Scientist: The target is the urease accessory protein UreE from Nitrososphaerota, possibly a single domain of it: MLRITSISGNIHDGRPHDADSEHLCMSRTELEKSRLRRETDGGTDVGLSLDPGMTLRDGDILAGGKRPIIIRQLAERVISVKLDDPGMRVLAGHIIGNRHRPIAVENDVIYFPAQADSELEVFEKLFAGIGATLSMEKRVFTPHTGAEIHEH

The starting minibinder is: NRRRRRYRRLARRLYREFRRRGYWDGDRDEFYDIADEFFEDEFRDDWFEPDDLSFERLVQYFIHFMRRLRRRQ

The predicted pose of the binder on its target:
Amino acid sequence: MLRITSISGNIHDGRPHDADSEHLCMSRTELEKSRLRRETDGGTDVGLSLDPGMTLRDGDILAGGKRPIIIRQLAERVISVKLDDPGMRVLAGHIIGNRHRPIAVENDVIYFPAQADSELEVFEKLFAGIGATLSMEKRVFTPHTGAEIHEH
Amino acid sequence: NRRRRRYRRLARRLYREFRRRGYWDGDRDEFYDIADEFFEDEFRDDWFEPDDLSFERLVQYFIHFMRRLRRRQ
């Protein structure tokens, strides 16, 4: 078992990764854990034991094995909310937030993780009358902090 | 079994310490339910036992687990 106690880098920081690498695909909720045991796509048995409060991100590089291990976040079920009216988008974000869901916004579409397939219908009813178009999608979801959304 | 008895012993120690530090003033049975979930999620595999940690590091892992749990609610 390869024991991992620290992170060597991240592919998104402009550092190229070797073509000969392994990948560890993790859900968003798995990435929140400081401690986890998983197997890579190359068959490496990994025991993650980061310091308390430390977590992995998509693209994190784990060293110490025969090959670098690249962390990749899995796609998950999300609901998309399309609204033409910017004021109604603020209201929609508030409604979602009141249900303790994280949100991401991309190209004026609001995304949030679904807890069950049946939730699409629940939120369609909640947003009835404000002109929202909702759909269920599978995508990599990263909660937004405000700094990563570009408006053009 | 031995693993479950060990976890119960650590949960009692965590409860006393959290009470002493003022981190928990709620229901005792609720605390033990959270501690059971903590040991199942964070120590599910026997490759790394909670007894291999200093108690202070165990406390820190548990604090961060509780914060994650609250965010899901």
């Amino acid at each position: 078992m390869l024991r991992i106690t620290s992170i060597s880098g991240n592919i998104h920081d402009g550092r190229p990764h070797d073509a000969d690498s392994e990948h560890l695909c993790m859900s968003r909720t798995e990435l929140e854990k400081s401690r986890l045991r998983r197997e890579t796509d190359g068959g490496t048995d990994v025991g993650l034991s980061l310091d308390p409060g430390m977590t992995l991100r998509d693209g994190d590089i784990l060293a110490g094995g025969k090959r670098p291990i690249i962390i990749r976040q899995l796609a998950e079920r999300v609901i998309s909310v399309k609204l033409d009216d910017p004021g109604m988008r603020v209201l929609a974000g508030h409604i979602i937030g009141n249900r303790h869901r994280p949100i991401a916004v991309e190209n004026d579409v609001i995304y949030f993780p679904a807890q069950a397939d049946s939730e699409l219908e629940v939120f369609e009813k909640l947003f009835a009358g404000i002109g929202a178009t909702l759909s269920m999608e599978k995508r990599v979801f990263t909660p937004h902090t405000g700094a990563e959304i570009h408006e053009h | 079994n031995r693993r479950r008895r060990r976890y119960r012993r650590l949960a009692r120690r965590l409860y006393r310490e959290f009470r002493r530090r003022g981190y928990w003033d709620g229901d005792r049975d609720e605390f033990y339910d959270i501690a059971d979930e903590f040991f199942e999620d964070e120590f599910r595999d026997d490759w790394f036992e909670p007894d291999d940690l200093s108690f202070e590091r165990l406390v820190q892992y548990f604090i961060h687990f509780m914060r994650r749990l609250r965010r899901r609610q």

Where do they meet?

Colleague: Around target strand residues R35 and R37 and the loop from L50 to G53. Binder E42, on helix 2, and the aromatic loop after it address the strands, while helix 3 lies against target P52. These structures and all the outcomes are computed, with no measured affinities behind them.

Scientist: What does E42→D do? That glutamate has a backbone hydrogen bond with target R35.

Colleague: Predicted affinity is about unchanged, so the starting design remains the baseline. Aspartate keeps the charge on a shorter side chain, but its contacts are uncertain.

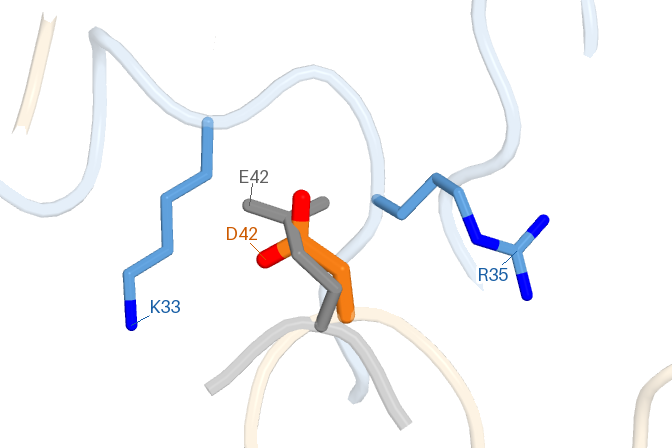
E42→D near target K33 and R35, with the old side chain gray, the new one orange and target residues blue. Only one of the repeated predictions is pictured each time, with dashes for its possible hydrogen bonds; a bond that most other predictions lack is treated as absent in the text.

Scientist: And Q60→F, where helix 3 rests against target P52?

Colleague: It is predicted to weaken binding and is dropped. An aromatic ring can stack on proline, but may be too bulky here; there is no reliable pose to check.

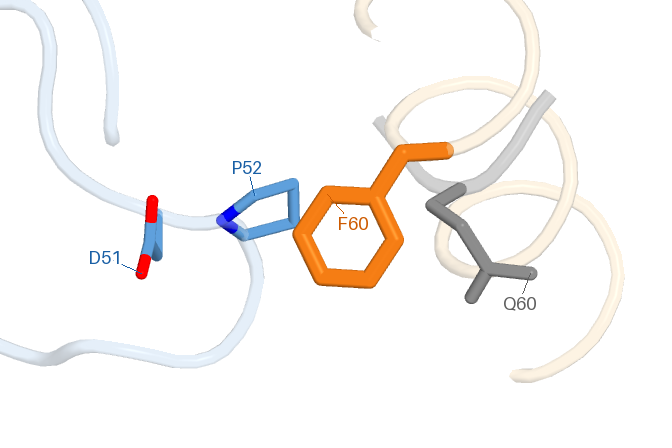
Q60→F near target D51 and P52.

Scientist: F48→E replaces a loop phenylalanine lying against target R35.

Colleague: Predicted affinity increases, and this mutant becomes the baseline. E48 still lies against target R35, and adds salt bridges to target R3 and R35 and a hydrogen bond to target S49. Binder R57 also gains contact with target P52. A carboxylate probably suits the two arginines better than a neutral ring does.

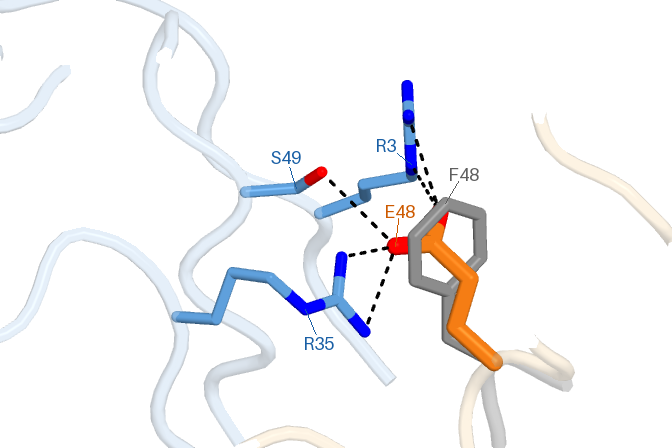
F48→E with target R3, R35 and S49.

Scientist: What about R44→P, E48→G and L53→D, all in that loop? R44 sits near the like charge of target K33, E48 has those salt bridges, and L53 grazes target R35.

Colleague: The modelled interaction gets much weaker, so the baseline stands. No clear pose emerges. Glycine cannot keep the bridges, but any of the three mutations could contribute.

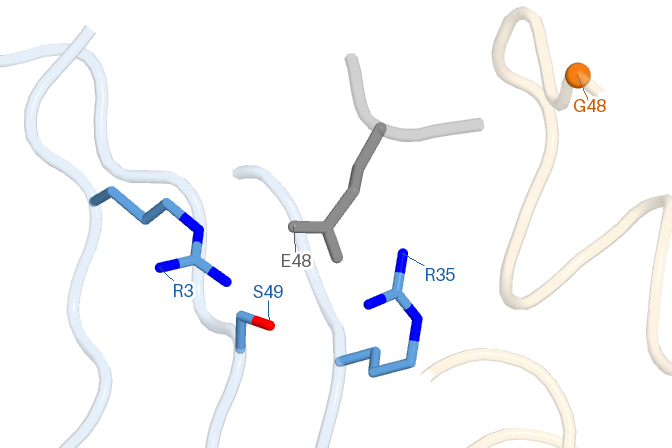
E48→G laid onto the baseline pose, with target R3, R35 and S49.

Scientist: Take E42→P, Q60→L and R70→Y. E42 bonds with and leans on target R35, Q60 touches target P52, and R70 in helix 3 has no lasting contact.

Colleague: The predicted effect is strongly negative, and none is kept. The binder's placement is uncertain. Proline might distort helix 2, though its effect isn't isolated.

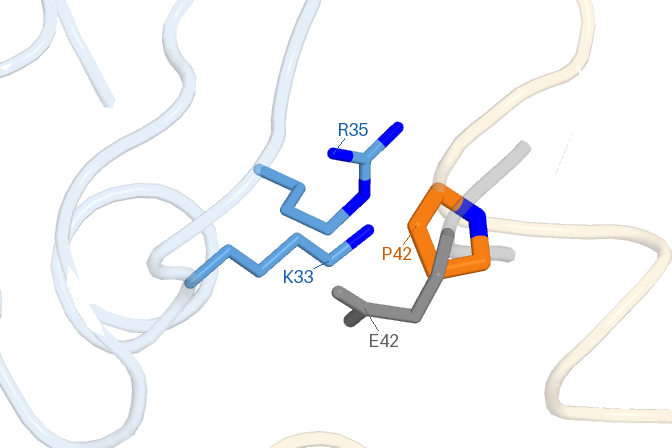
E42→P laid onto the baseline pose, with target K33 and R35.

Scientist: And L53→D alone, given that the leucine only brushes target R35?

Colleague: Predicted affinity decreases sharply, so leucine stays. The mutant has no dependable pose, and so slight a contact hardly explains the loss. Perhaps leucine supports the binder's own fold. This mutation could suffice to explain the earlier loop triple mutant.

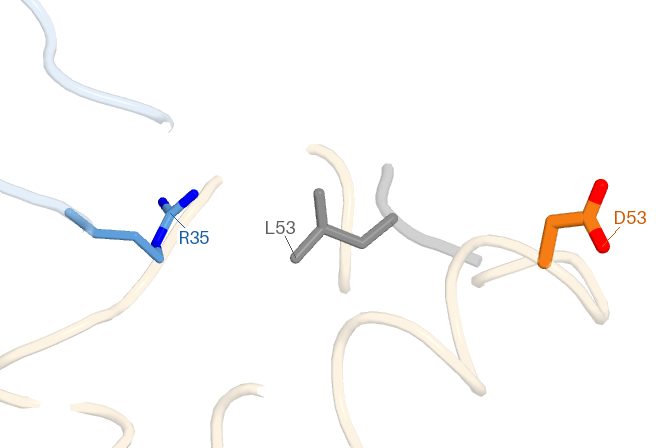
L53→D laid onto the baseline pose, with target R35.

Scientist: Consider R6→L in helix 1, with R44→P and E49→W in the loop. Of the old residues, only R44 stays near the target, beside its K33.

Colleague: Together they are predicted to boost binding, and all three enter the baseline. None of the new side chains holds a target contact, but the loop's interactions shift. Binder D46 gains a backbone hydrogen bond with target R37, W47 trades target S49 for L36, and E48 loses both salt bridges. Removing charge repulsion or stiffening the loop may help, though no single mutation can take the credit.

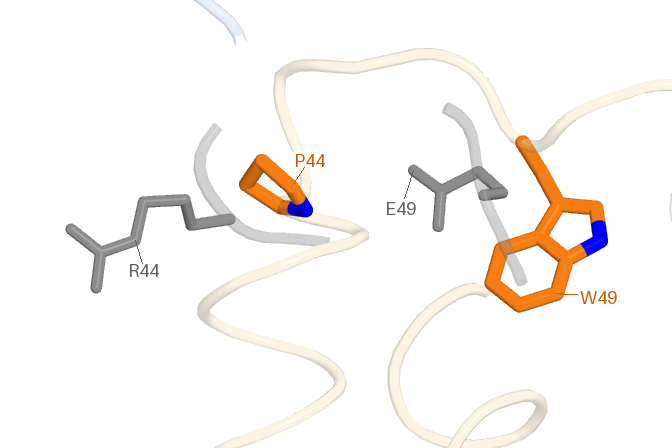
R44→P and E49→W, with no target residue close enough to draw.

Scientist: What of E42→Q, Y61→M and Q73→L? E42 engages target R35, and terminal Q73 skims target H100. Y61, on helix 3, nestles against target S34, R35 and P52 and hydrogen-bonds to the backbone of target L50.

Colleague: They are predicted to diminish binding greatly and are discarded. The new contacts can't be assigned. Losing the well-connected tyrosine is a plausible cause.

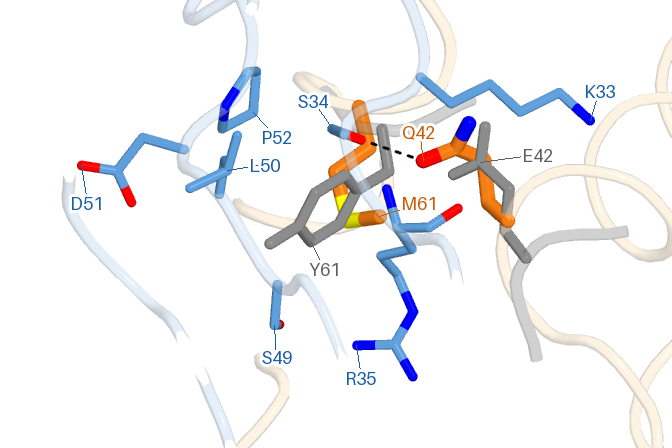
Y61→M and E42→Q near target K33 to R35 and S49 to P52.

Scientist: How about Y61→E, R71→G and Q73→D? Besides that tyrosine and the terminus, this changes a helix 3 arginine paired with target E148.

Colleague: Predicted affinity falls steeply, leaving the baseline in place. The pose is unresolved. Glutamate lacks the ring, while glycine cannot form the salt bridge and may loosen the helix.

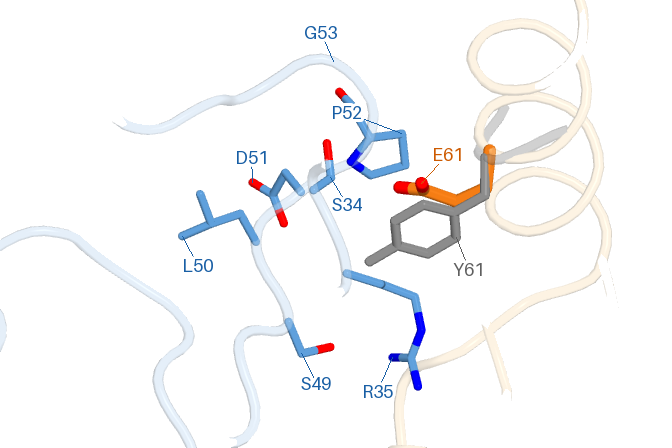
Y61→E laid onto the baseline pose, with target S34, R35 and S49 to G53.

Scientist: Then D46→Q, W47→Q and H64→L? D46 bonds with target R37, and W47 covers target M1, R35, L36, R37, G47 and L48. H64, on helix 3, meets target P52 and G53.

Colleague: The modelled interaction becomes far weaker, and the mutant is set aside. It settles into no convincing pose. Glutamine probably cannot replace tryptophan's broad surface against the strands, although the other mutations may matter too.

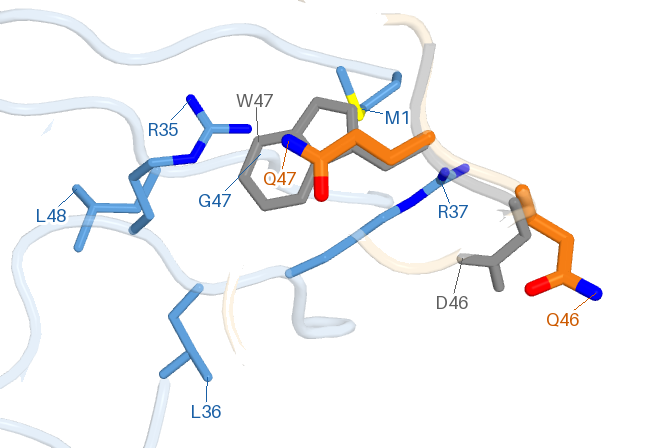
W47→Q and D46→Q laid onto the baseline pose, with target M1, R35 to R37, G47 and L48.

Scientist: Within helix 3, what do E56→D, R57→Y and H64→A do? E56 has no regular partner, R57 forms a salt bridge with target D51, and H64 covers target P52 and G53.

Colleague: They are predicted to weaken binding severely, so none carries forward. D56 stays clear of the target. Y57 hydrogen-bonds to target D51 and touches P52, while A64 hardly reaches target G53. The new contacts seemingly don't make up for the lost charge pair and histidine packing.

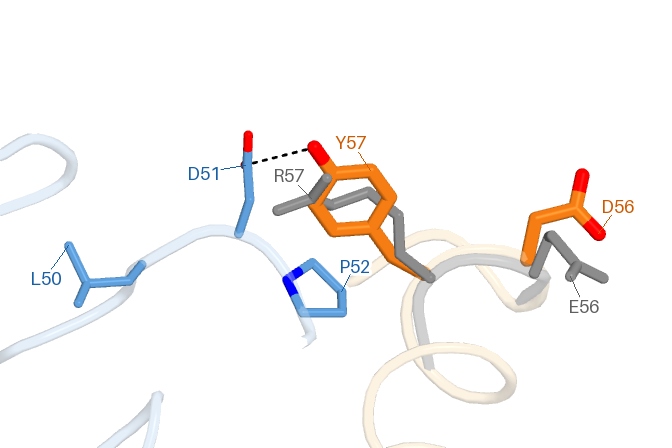
R57→Y and E56→D with target L50, D51 and P52.

Scientist: What does Y61→M do by itself, replacing the ring that sits among target S34, R35, L50 and P52?

Colleague: The predicted effect is again strongly negative, and tyrosine is retained. No trustworthy pose remains. Methionine is hydrophobic but has neither a flat ring nor a hydroxyl for the target backbone, suggesting that one or both are needed.

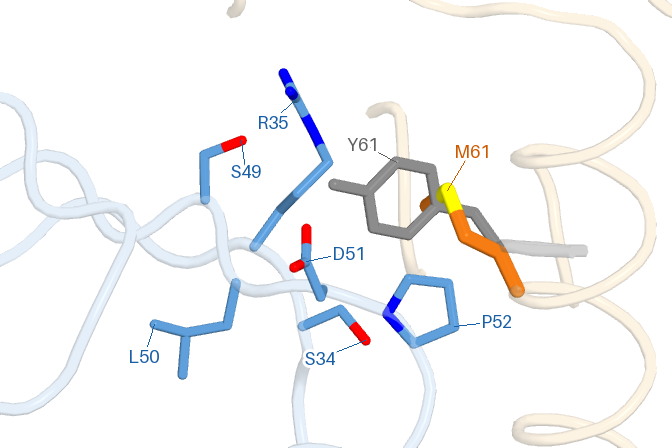
Y61→M with target S34, R35 and S49 to P52.

Scientist: And F43→Y, D46→I and R68→E? In the loop, F43 touches target R35 and D46 bonds with target R37; on helix 3, R68 rests on target E32.

Colleague: Predicted affinity drops a long way, so the baseline holds. The arrangement is uncertain. E68 might repel target E32, but the loop mutations could equally be responsible.

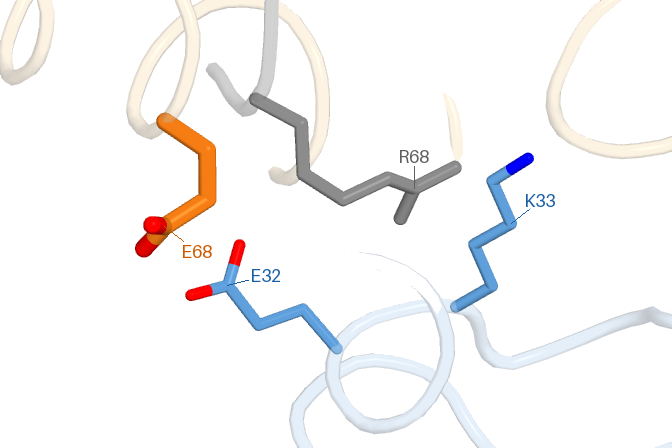
R68→E with target E32 and K33.

Scientist: Suppose A35→V, E42→F and R57→K come together. Binder A35, in helix 2, has no stable target contact; E42 engages target R35, and R57 pairs with target D51.

Colleague: The combination is predicted to diminish binding heavily and isn't adopted. Without a credible pose, I can't separate the added bulk on helix 2 from the lysine's effect.

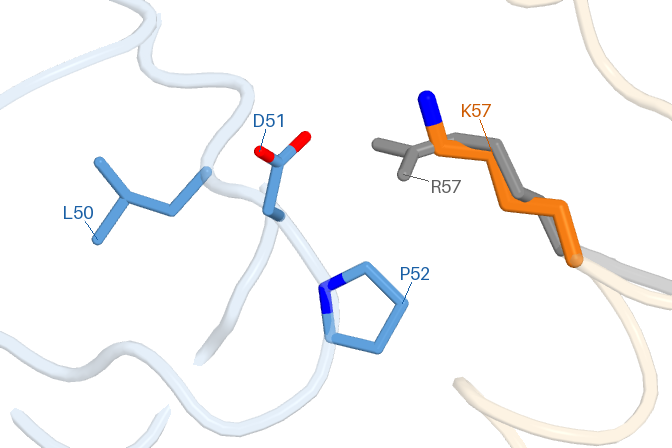
R57→K with target L50, D51 and P52.

Scientist: What about Y61→N, R68→Y and R71→S? These helix 3 residues contact the target's patch around P52, its E32 and its E148, respectively.

Colleague: The modelled interaction gets much weaker, and all three are dropped. Their contacts are unclear, but the result fits the other Y61 replacements, and losing two positive charges may add to it.

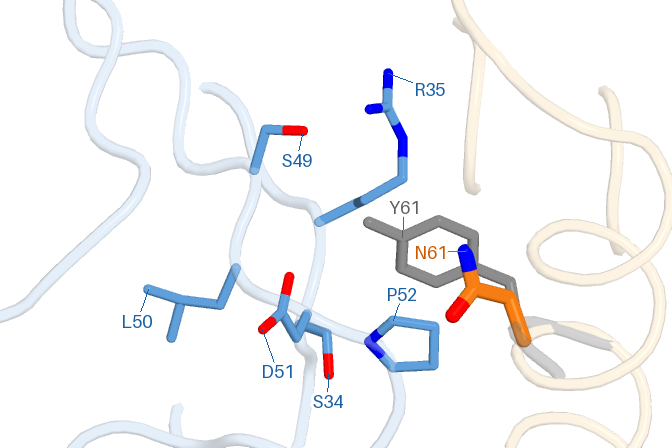
Y61→N laid onto the baseline pose, with target S34, R35 and S49 to P52.

Scientist: F18→A changes a helix 1 residue with no persistent target contact.

Colleague: The predicted effect is roughly neutral, and the baseline keeps phenylalanine. Alanine doesn't engage the target either, which may explain the tolerance.

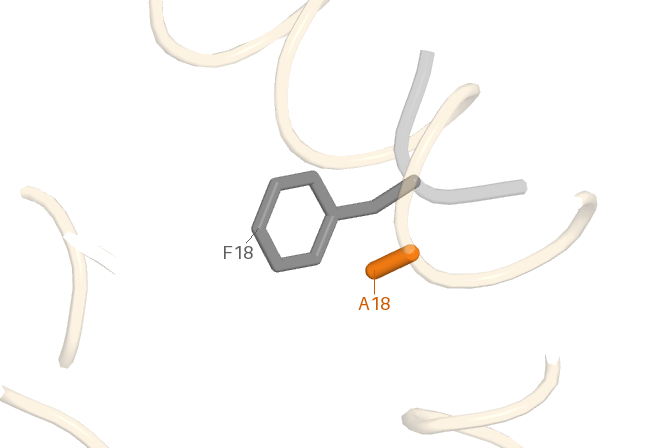
F18→A, with no target residue close enough to draw.

Scientist: And Q73→H, at the terminus that just brushes target H100?

Colleague: Predicted affinity decreases greatly, so glutamine stays. Histidine makes the same faint contact, which doesn't explain the loss. Elsewhere, binder D46 loses its bond with target R37, while W47 regains target S49 and E48 regains its bridges to target R3 and R35. Extra salt bridges evidently don't guarantee a better prediction.

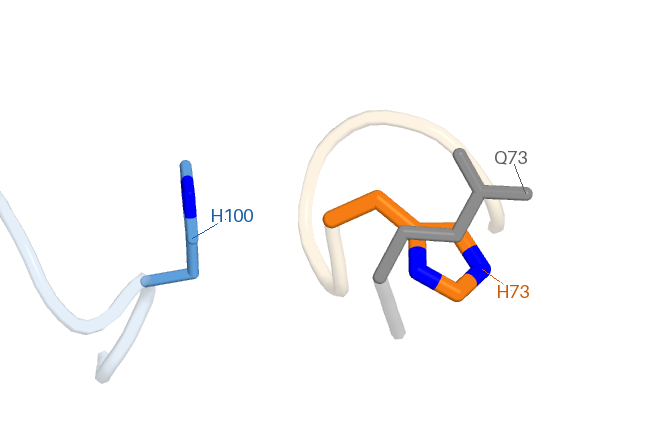
Q73→H with target H100.

Scientist: How do E42→L, H64→N and R71→H fare? The first residue engages target R35, the second target P52 and G53, and the third target E148.

Colleague: They are predicted to weaken binding drastically, and the baseline is unchanged. The mutant can't be placed with confidence. Three contact points change at once, so the cause stays open.

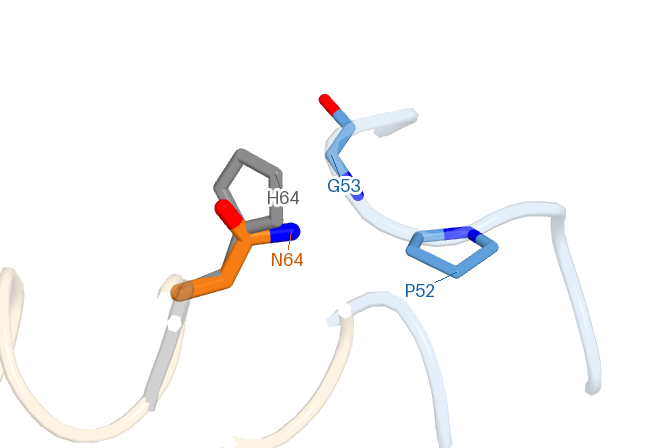
H64→N laid onto the baseline pose, with target P52 and G53.

Scientist: What about N1→S, D29→E and R57→K? Terminal N1 and helix 2's D29 have no consistent target partners, while R57 bridges to target D51.

Colleague: This mutant is predicted to strengthen binding and becomes the baseline. K57 keeps the salt bridge and also lies against target P52, while S1 and E29 remain off the interface. That packing may help, though lysine's contribution isn't isolated. It also suggests that A35→V or E42→F drove the loss in the earlier K57 mutant.

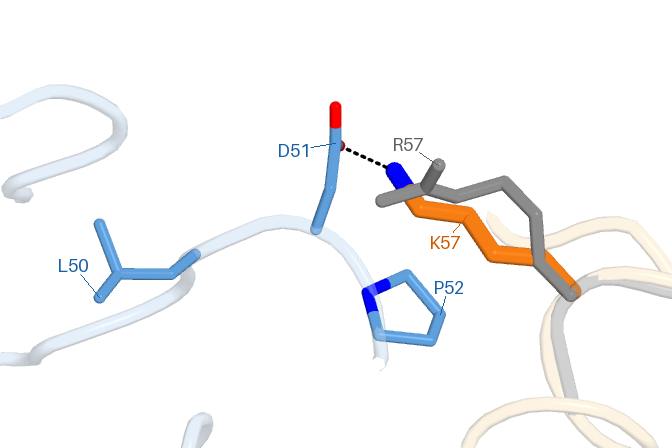
R57→K beside target L50, D51 and P52.

Scientist: Which design is best overall?

Colleague: The one carrying N1→S, R6→L, D29→E, R44→P, F48→E, E49→W and R57→K. Its predicted binding is far stronger than the starting design's, and its interface is modelled with confidence: SRRRRLYRRLARRLYREFRRRGYWDGDREEFYDIADEFFEDEFPDDWEWPDDLSFEKLVQYFIHFMRRLRRRQ

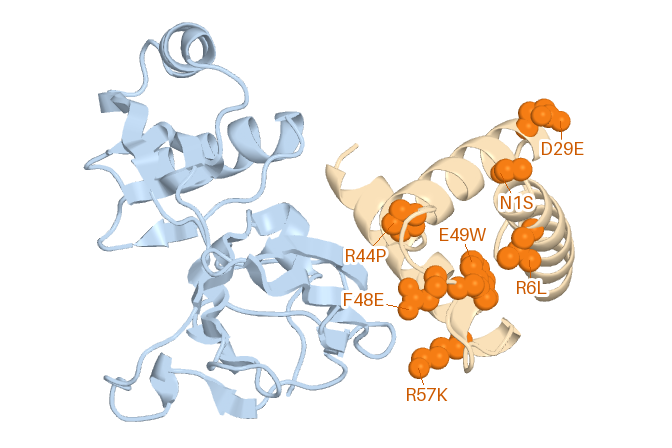
The final complex, with the target pale blue, the binder pale orange and side chains that differ from the start as orange spheres.

Scientist: So what does this target want from a binder?

Colleague: The predictions favor two aromatic anchors. Binder Y61 has the clearest support, fitting against target S34, R35 and P52 while bonding to the L50 backbone. Binder W47 spreads across the target strands, although it is never changed alone. Around it, binder E42 and F43 hold target R35, and D46 makes a backbone bond with target R37.

They also favor matching charges. Binder D41 pairs with target K33, a positive residue at 57 with target D51, and R68, R71 and R72 gather around target E32. Glutamate is preferred to phenylalanine at binder 48, though its salt bridges don't persist in the final design. Binder Q60 and H64 supply polar side chains that lie against target P52.

The predictions argue against replacing binder Y61, or putting phenylalanine at 60, aspartate at 53 or histidine at 73. Those last two positions scarcely touch the target, so a faint contact doesn't mean a residue is free to change.